Biochemist: The target is a Cro/Cl family transcriptional regulator from Enterobacterales; the sequence may be only one domain of it. The binder is an antibody Fv with a heavy chain (HC) and a light chain (LC), each numbered sequentially.
Target: MASMTLKEYVDKHGQVRTGVALGVTQIAISKALHSGRTIHISVDDNGTVSAYEIKQFPAKKNARNPCHV
Starting binder: VH: EVQLVESGGGLVQPGGSLRLSCVASGLTVYDYSMSWVRQAPGKGLEWVSAIQAKGDNAYYSDSVKGRFTISRDSSMNTLYLQMDSLRVEDTAVYFCARLGFTVREDDLLPIWYLEYWGQGTLVTVSS VL: QSVVTQPPSVSAAPGQKVTISCSGGSFDIGDLGVSWYQQLPGTAPKLLIYDNNKRASGIPDRFSGSKSGTSATLDITGLQTGDEADYYCGTSDDPLGTWVFGGGTKLTVL

Predicted structure:
């Protein structure tokens, strides 16, 4: 199944068009791009563009206490 | 065979309301993105509204926003256009259309087009 | 505001070729895929071409679409009197957000 990162999608289409495709504002796209989250884009069987986040499993222990930043 | 049959057009005064219906056969209205397109007498095509497959996300041209509502009824396999606050410039033949799409794999870009059309219903807004 | 421009009319004799253009001025009309529609007198529009150059089912290959720079083109070869119609290009302004048509081109077959 073809997918790409949010950054790759925005590089191809721009933040405004990406926002329209996902049903969110351009500002939400900008925030997501700078969030450090791993976000991917896919197109479903109805032609709907959607996004999903890949999160580390298991979660990083003690994430509130950043050693070695 | 896919068929789309519009009805509900007629003569109405400015400020009035009408509800257009588009009854589908050979397809399930809920499963496809659907659109209304209008054509004023002697004029070109103007897109009016669309509704996404399998949901309630709807889109409107600036000329009808706030006055028109697209919807559908799965039990009747029917697409609707509720038209309120009608104006003389809304006079047109209204077509129901089913959108098709393909995906450009390189861009993950859905490419939309108006694949099947009904024969239209005339709305006349006149004093 | 996006405006899509077509020539208001074109004409040629049976057997000849015509070319109909579709331009969005400063934006690339074919970026989200241009589709072309034929409207015979007194009838509903019919899809001819989608995604710039793909023919709809049942459309003969004498109808072809292409993209030239930021413009789109419909070519019709081997003109027949039955091709006399209005032709419209259309595209999305954004993915399934809004849609725009060109003003239409009346084809007269002499």
């Amino acid at each position: 199944m073809a997918s790409m990162t949010l950054k790759e999608y925005v590089d191809k289409h721009g933040q405004v068009r990406t926002g329209v495709a996902l049903g969110v504002t351009q500002i939400a796209i900008s925030k997501a791009l700078h969030s450090g989250r791993t976000i991917h884009i896919s197109v479903d069987d109805n032609g709907t563009v959607s996004a999903y986040e890949i999160k580390q499993f298991p979660a990083k222990k003690n994430a509130r206490n950043p050693c070695h930043v | 065979e896919v068929q789309l049959v519009e009805s509900g057009g007629g003569l109405v005064q400015p400020g009035g309301s009408l509800r257009l219906s588009c009854v589908a056969s050979g397809l399930t209205v809920y499963d496809y993105s659907m659109s209304w397109v209008r054509q004023a007498p002697g004029k070109g095509l103007e897109w009016v509204s669309a509704i996404q497959a399998k949901g309630d996300n709807a889109y409107y041209s600036d000329s009808v926003k706030g006055r028109f509502t697209i919807s559908r009824d799965s039990s009747m396999n029917t697409l609707y256009l509720q038209m309120d606050s009608l104006r003389v410039e809304d006079t047109a033949v209204y077509f129901c259309a089913r959108l098709g799409f393909t995906v450009r794999e390189d861009d993950l870009l859905p490419i939309w087009y108006l694949e099947y059309w009904g024969q239209g219903t005339l709305v006349t807004v006149s004093s | 505001q996006s405006v899509v421009t077509q020539p208001p009319s074109v004409s040629a004799a049976p057997g000849q070729k015509v070319t109909i253009s579709c331009s969005g001025g400063s934006f690339d009309i074919g970026d989200l895929g241009v589709s072309w529609y034929q409207q015979l007198p007194g009838t509903a529009p019919k899809l001819l071409i989608y995604d710039n150059n793909k023919r709809a089912s049942g459309i003969p290959d004498r109808f072809s679409g292409s993209k030239s720079g930021t413009s789109a083109t419909l070519d019709i070869t081997g003109l027949q009197t039955g091709d006399e119609a209005d032709y419209y290009c259309g595209t999305s302004d954004d993915p399934l957000g809004t849609w725009v048509f060109g003003g239409g081109t009346k084809l007269t077959v002499l």
Where does the binder sit?

Structural biologist: On a patch built from three parts of the target: helical residues Tyr9, Lys12, His13, Arg17, Val20 and Ala21; strand residues around Val43 and Val49; and loops holding Ala2, Ser3, Met4, Asp45 and Asn46. HC CDR-H3 does most of the work. Phe101 covers Asp45, Asn46 and Gly47, Leu108 fills a pocket near Tyr9, and Asp107 pairs with Lys12. LC Asp31 forms a salt bridge with Arg17. All of this, structures and binding outcomes alike, is computed from modelled complexes, not measured.

Biochemist: The first candidate pairs HC Leu108Tyr with LC Gly97Ala. What do the old residues touch?

Structural biologist: HC Leu108 nestles against target Ala2, Ser3, Met4 and Tyr9, and its backbone hydrogen-bonds to Tyr9. LC Gly97 only grazes Val20. The candidate ranks far worse than the starting design, which stays the incumbent. The model finds no trustworthy placement for the variant. The larger, more polar tyrosine may suit this pocket poorly, but the two mutations can't be separated.

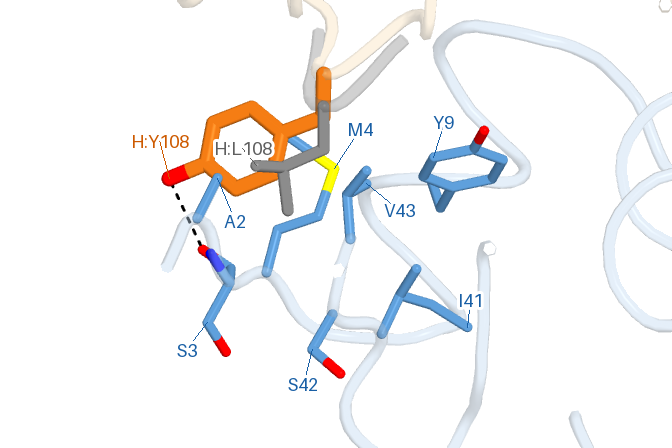
HC Leu108Tyr, with the old side chain in gray, the new one in orange and target residues including Ala2, Met4 and Tyr9 in blue. The close-ups each come from a single predicted structure, whose polar contacts are dashed; the text goes by what most predictions agree on, which may be fewer bonds.

Biochemist: Next, HC Pro110Asn with LC Asp31Glu.

Structural biologist: HC Pro110 lies against target Val43 and Val49, while LC Asp31 holds the salt bridge to Arg17. Predicted binding is much weaker, and the incumbent stays. Again no reliable pose emerges. Glutamate keeps the negative charge, so a polar asparagine facing two valines is the likelier problem, though that remains a guess for a paired change.

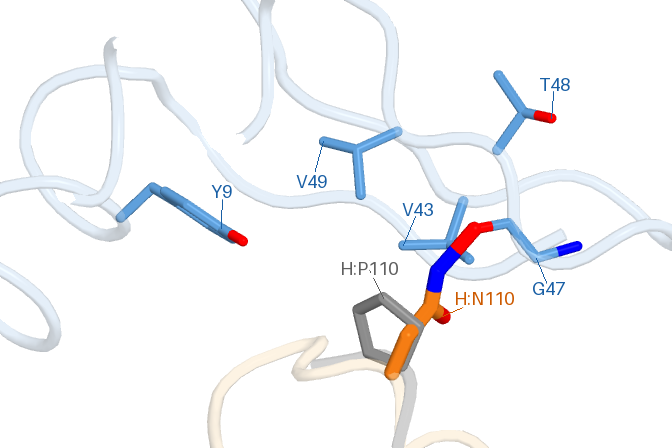
HC Pro110Asn near target Val43, Gly47 and Val49.

Biochemist: What about HC Asp106Arg together with HC Leu109Asp?

Structural biologist: Both are in CDR-H3. Asp106 lightly brushes target Met4 and Lys12; Leu109 rests on His13. This candidate is a far poorer predicted binder than the incumbent, which is kept, and its placement can't be trusted. One plausible factor is charge: arginine puts a positive group near Lys12. Losing the greasy leucine could matter as well.

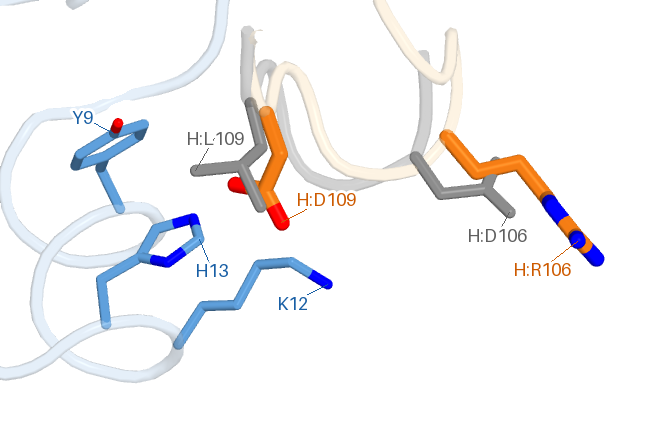
HC Leu109Asp and Asp106Arg near target Tyr9, Lys12 and His13.

Biochemist: Then HC Asp31His, in CDR-H1, with HC Phe101Glu, in CDR-H3.

Structural biologist: HC Asp31 makes only slight contact with target Asn46. Phe101 is more engaged, covering Asp45, Asn46 and Gly47. The pair is predicted to diminish binding severely, so the incumbent holds, and the model offers no dependable pose. Replacing an aromatic ring with a charged chain probably costs nonpolar contact, but histidine's share is unknown.

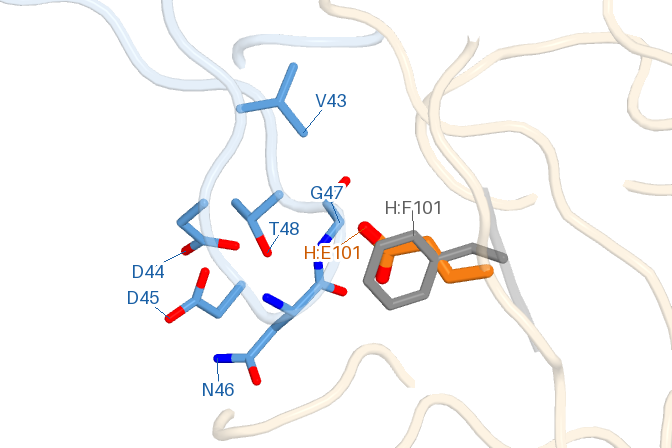
HC Phe101Glu laid onto the earlier design's pose, near target Asp45, Asn46 and Gly47.

Biochemist: A single mutation now: HC Glu105His.

Structural biologist: Glu105 just reaches target Ala2. With histidine the candidate ranks worse, though not drastically, and the incumbent remains. His105 has no lasting contact with the target. Since the glutamate did little there to begin with, the contacts don't really explain the drop.

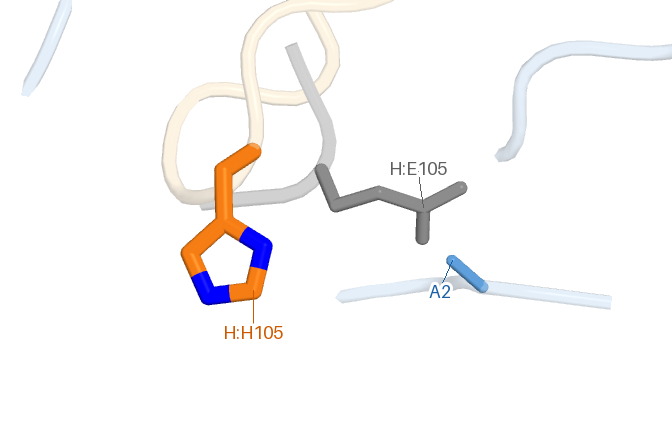
HC Glu105His near target Ala2.

Biochemist: HC Asp106Asn plus HC Leu108Val?

Structural biologist: Against the same incumbent, Asp106 brushes Met4 and Lys12, and Leu108 has its pocket of Ala2, Ser3, Met4 and Tyr9 plus the backbone hydrogen bond to Tyr9. This candidate ranks better and becomes the new incumbent. Asn106 now makes a backbone hydrogen bond to Lys12. Val108 keeps the pocket and adds Ile41 and Val43, although its hydrogen bond to Tyr9 is gone. HC Asp107 trades its backbone bond to His13 for a side-chain one. The smaller nonpolar valine may fit well among these residues, but the gain belongs to the pair.

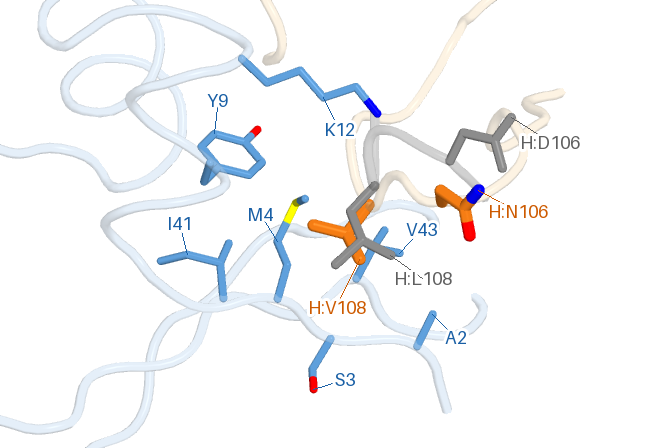
HC Leu108Val and Asp106Asn near target Met4, Tyr9, Lys12, Ile41 and Val43.

Biochemist: So Asn106 and Val108 are carried forward. What does HC Asn106Glu do?

Structural biologist: Asn106 offers its backbone hydrogen bond to target Lys12. With glutamate, predicted binding is weaker, and the incumbent is unchanged. Yet Glu106 retains that backbone bond, and neighbouring HC Asp107 gains a salt bridge with Lys12. On contacts alone this should look favorable, so the result goes unexplained.

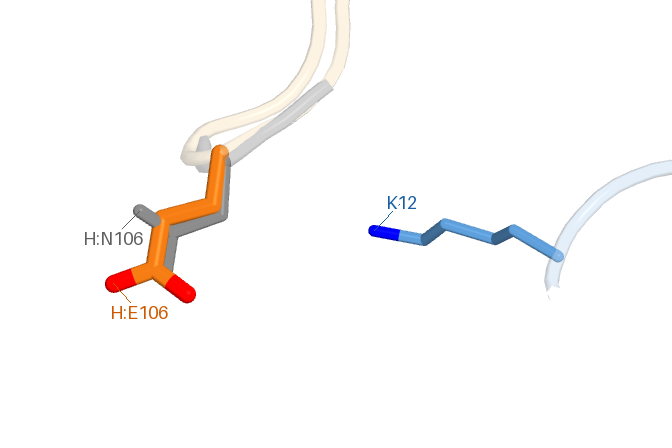
HC Asn106Glu near target Lys12.

Biochemist: HC Glu105Lys with LC Pro95Phe, the latter in CDR-L3?

Structural biologist: Glu105 is at the fringe of target Lys12, and LC Pro95 is at the fringe of Val20. The candidate is a poorer predicted binder, and the incumbent stands. Neither new side chain gains more than passing contact with the same residues. Placing a lysine beside Lys12 may be unfavorable, like charge facing like, but the phenylalanine isn't tested alone here.

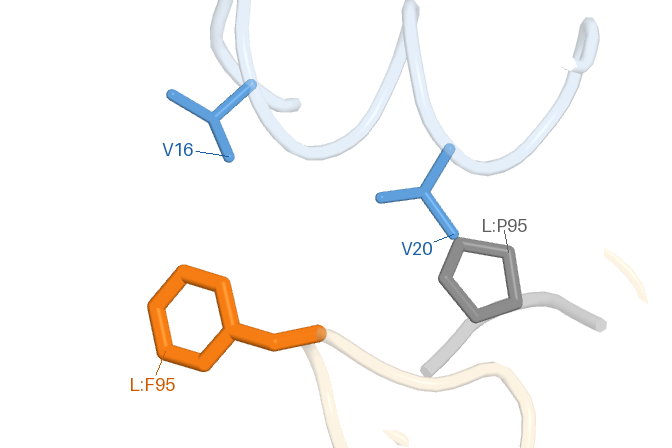
LC Pro95Phe, with the old binder laid onto the new pose, near target Val16 and Val20.

Biochemist: And HC Asn106Glu with LC Pro95Phe?

Structural biologist: As before, Asn106 bonds to Lys12 through its backbone and Pro95 skims Val20. This combination is predicted to boost binding, and it takes over as the incumbent. LC Phe95 now spreads over target Tyr9, His13, Arg17 and Ala21. HC Asp107 forms a salt bridge with Lys12 and regains its backbone bond to His13, and HC Glu105 settles on Ala2. In exchange, Glu106 has only light contact, and Val108 gives up Ile41 and Val43. Glu106 alone ranked worse, so the aromatic ring's broad new contact probably matters, at least in this pairing.

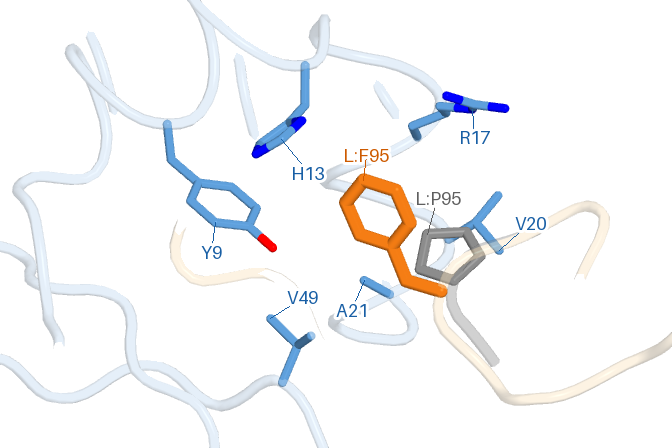
LC Pro95Phe near target Tyr9, His13, Arg17, Val20 and Ala21.

Biochemist: With Glu106 and LC Phe95 in place, consider HC Pro110Val.

Structural biologist: Pro110 sits against target Val43 and Val49. Valine makes the candidate rank far worse, so the incumbent stays. Val110 touches Val43 and Gly47 but misses Val49, and HC Phe101 loses Asp45. Valine is nonpolar too, so greasiness alone evidently isn't enough here; proline's rigidity may help shape the loop.

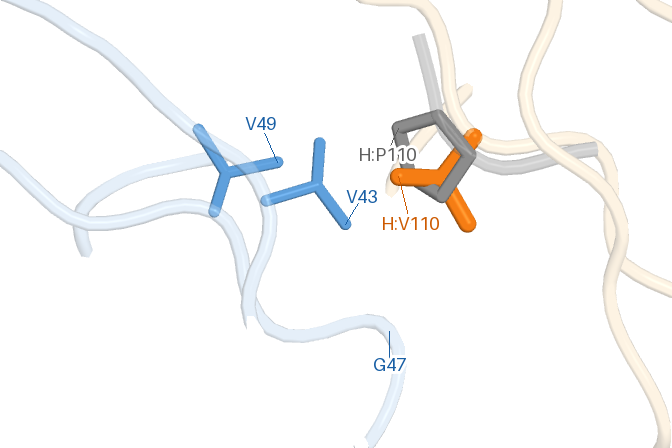
HC Pro110Val near target Val43, Gly47 and Val49.

Biochemist: In CDR-H2, HC Lys54Asn?

Structural biologist: Lys54 lies along target Asn46. Predicted binding becomes much weaker with asparagine, and the incumbent is retained. Asn54 scarcely meets Asn46. A shorter side chain without lysine's charge probably reaches less of this polar loop.

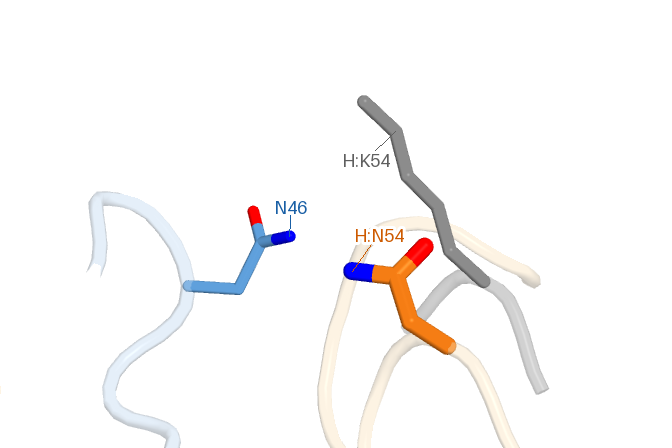
HC Lys54Asn near target Asn46.

Biochemist: HC Ser33Lys, in CDR-H1, along with HC Trp112Ser, in CDR-H3?

Structural biologist: Ser33 has no stable target contact; Trp112 covers Gly47. The pair ranks worse than the incumbent, which is kept. Lys33 finds nothing on the target, Ser112 loses Gly47, and HC Ala53 comes away from Asn46. Losing the large aromatic ring is a reasonable suspect, though Lys33 can't be cleared.

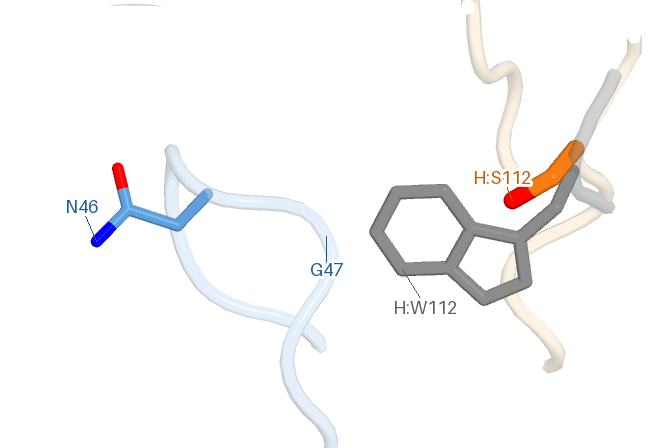
HC Trp112Ser near target Asn46 and Gly47.

Biochemist: HC Phe101Gln, this time with no partner?

Structural biologist: Phe101 still covers target Asp45, Asn46 and Gly47. Glutamine yields a far poorer predicted binder without a reliable pose, so the incumbent continues. Swapping an aromatic ring for a polar amide likely sacrifices nonpolar contact.

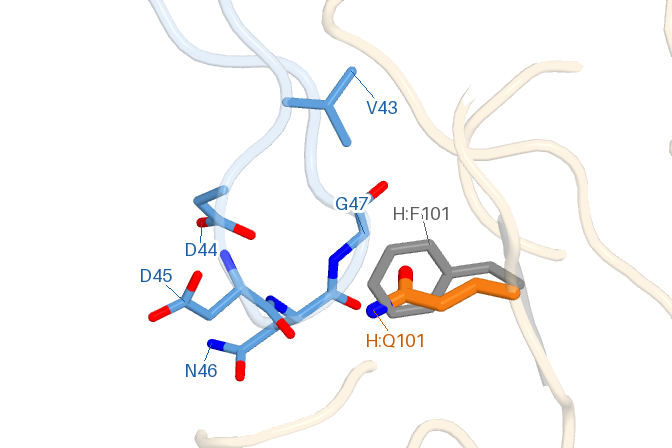
HC Phe101Gln laid onto the earlier design's pose, near target Asp45, Asn46 and Gly47.

Biochemist: HC Val108Asn?

Structural biologist: In the incumbent, Val108 touches target Ala2, Ser3, Met4, Tyr9 and Ser42, with its backbone bonded to Tyr9. Asparagine is predicted to diminish binding greatly; the incumbent survives, and the variant's pose is unreliable. Asparagine is close to valine in size, so polarity is the likely fault in this largely nonpolar pocket.

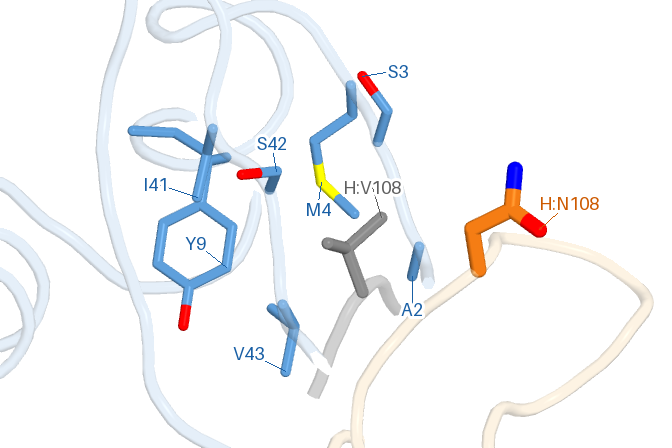
HC Val108Asn near target Ala2, Met4, Tyr9 and Ser42.

Biochemist: Back at the Asp45–Gly47 loop, HC Phe101Arg?

Structural biologist: The phenylalanine's contacts are as described, with Asp45, Asn46 and Gly47. The arginine candidate ranks far worse, and the incumbent remains. No credible placement appears. A positive charge near Asp45 might seem attractive, but it apparently doesn't make up for the missing aromatic ring.

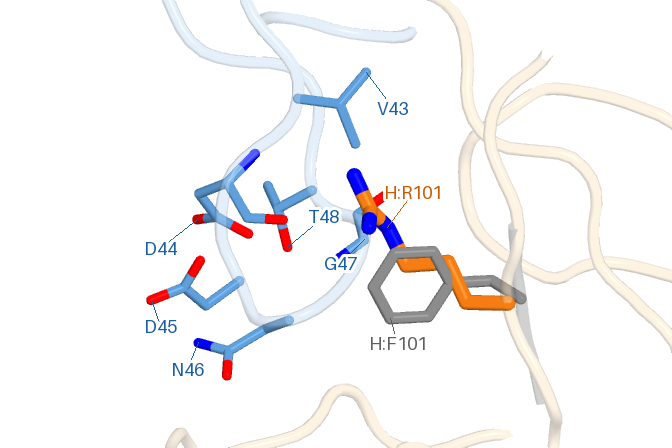
HC Phe101Arg laid onto the earlier design's pose, near target Asp44, Asp45 and Asn46.

Biochemist: HC Asp107Gly with HC Val108Leu?

Structural biologist: Asp107 forms the salt bridge with target Lys12 and a backbone hydrogen bond to His13; Val108 occupies the Tyr9 pocket. Predicted binding is far weaker, leaving the incumbent in place. Gly107 keeps only the backbone bond. Leu108 holds most of the pocket and its bond to Tyr9 but drops Ser42. HC Glu105 leaves Ala2, while LC Asp94 gains Val20. Loss of the charge pair is the likeliest cost, with leucine's effect unresolved.

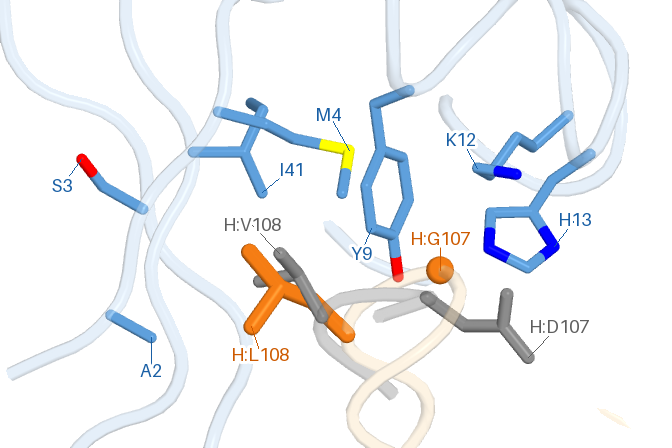
HC Val108Leu and Asp107Gly near target Met4, Tyr9, Lys12 and His13.

Biochemist: HC Phe101Tyr keeps the ring. How does it fare?

Structural biologist: It starts from the same contacts with Asp45, Asn46 and Gly47, and it too ranks far worse, so the incumbent stays. Tyr101 keeps all three and adds side-chain hydrogen bonds to the backbones of Asp45 and Asn46; LC Asp94 also gains Val20. The contacts don't explain the loss. Perhaps the added polar hydroxyl carries a cost they don't show.

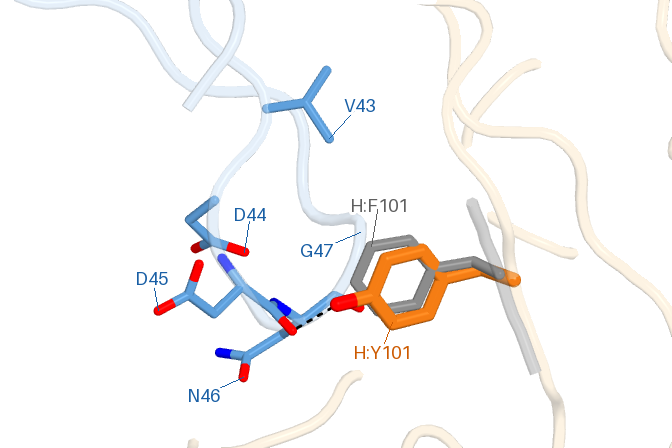
HC Phe101Tyr near target Asp45, Asn46 and Gly47.

Biochemist: And HC Leu109Ile?

Structural biologist: Leu109 rests on target His13. Isoleucine gives stronger predicted binding, and this candidate becomes the incumbent. Ile109 touches the same histidine, so the contact list doesn't show where the gain comes from; a subtle difference in shape is possible.

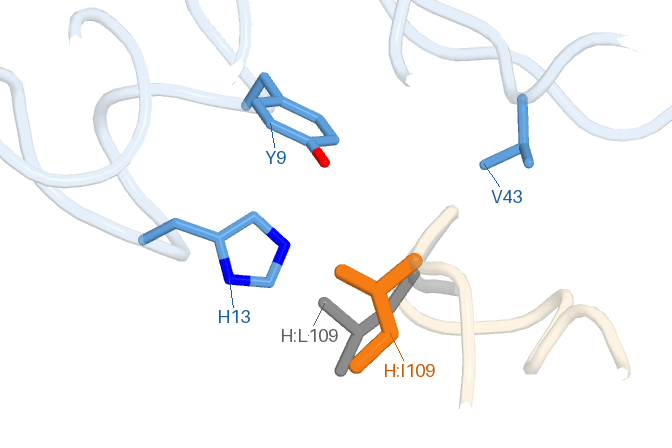
HC Leu109Ile near target Tyr9, His13 and Val43.

Biochemist: Which design leads overall?

Structural biologist: This one, with HC Asp106Glu, Leu108Val and Leu109Ile and LC Pro95Phe relative to the start. It ranks far better than the starting design, and its modelled interface is confident.
Best design: VH: EVQLVESGGGLVQPGGSLRLSCVASGLTVYDYSMSWVRQAPGKGLEWVSAIQAKGDNAYYSDSVKGRFTISRDSSMNTLYLQMDSLRVEDTAVYFCARLGFTVREEDVIPIWYLEYWGQGTLVTVSS VL: QSVVTQPPSVSAAPGQKVTISCSGGSFDIGDLGVSWYQQLPGTAPKLLIYDNNKRASGIPDRFSGSKSGTSATLDITGLQTGDEADYYCGTSDDFLGTWVFGGGTKLTVL

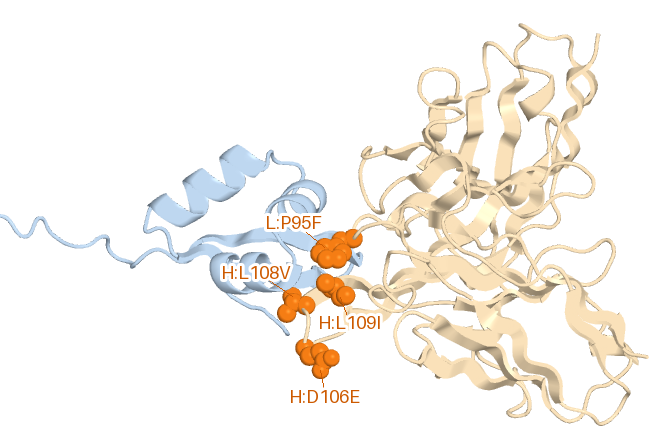
The whole complex, with the target in pale blue, the binder in pale orange and the side chains that differ from the start as orange spheres.

Biochemist: What does this target want from a binder?

Structural biologist: The predictions favor a nonpolar CDR-H3 with a few well-placed charges. At HC 101, keep phenylalanine over the Asp45–Gly47 loop: glutamine, arginine and even tyrosine each rank far worse alone, and glutamate does so in a pair. At HC 108, use a compact nonpolar residue by Tyr9. Asparagine fails there in the predictions, tyrosine does poorly in a pair, and valine versus leucine is never tested in isolation. At HC 110, keep proline against Val43 and Val49, since neither valine nor, in a pair, asparagine replaces it well.

At HC 109, isoleucine is favored over leucine beside His13, and aspartate looks risky. Keep HC Lys54 at Asn46. HC Asp107 is worth keeping for Lys12, and HC Trp112 for Gly47, though both rest on paired changes. HC Glu105 is better left alone: histidine ranks worse, as does lysine in a pair. HC 106 depends on context, since glutamate ranks worse alone but better alongside LC Phe95. That phenylalanine, spread across Tyr9, His13, Arg17 and Ala21, is the light chain's most promising addition, while LC Asp31 supplies the charge for Arg17. Above all, avoid putting polar groups into the nonpolar contacts, and don't count on extra hydrogen bonds to improve the ranking.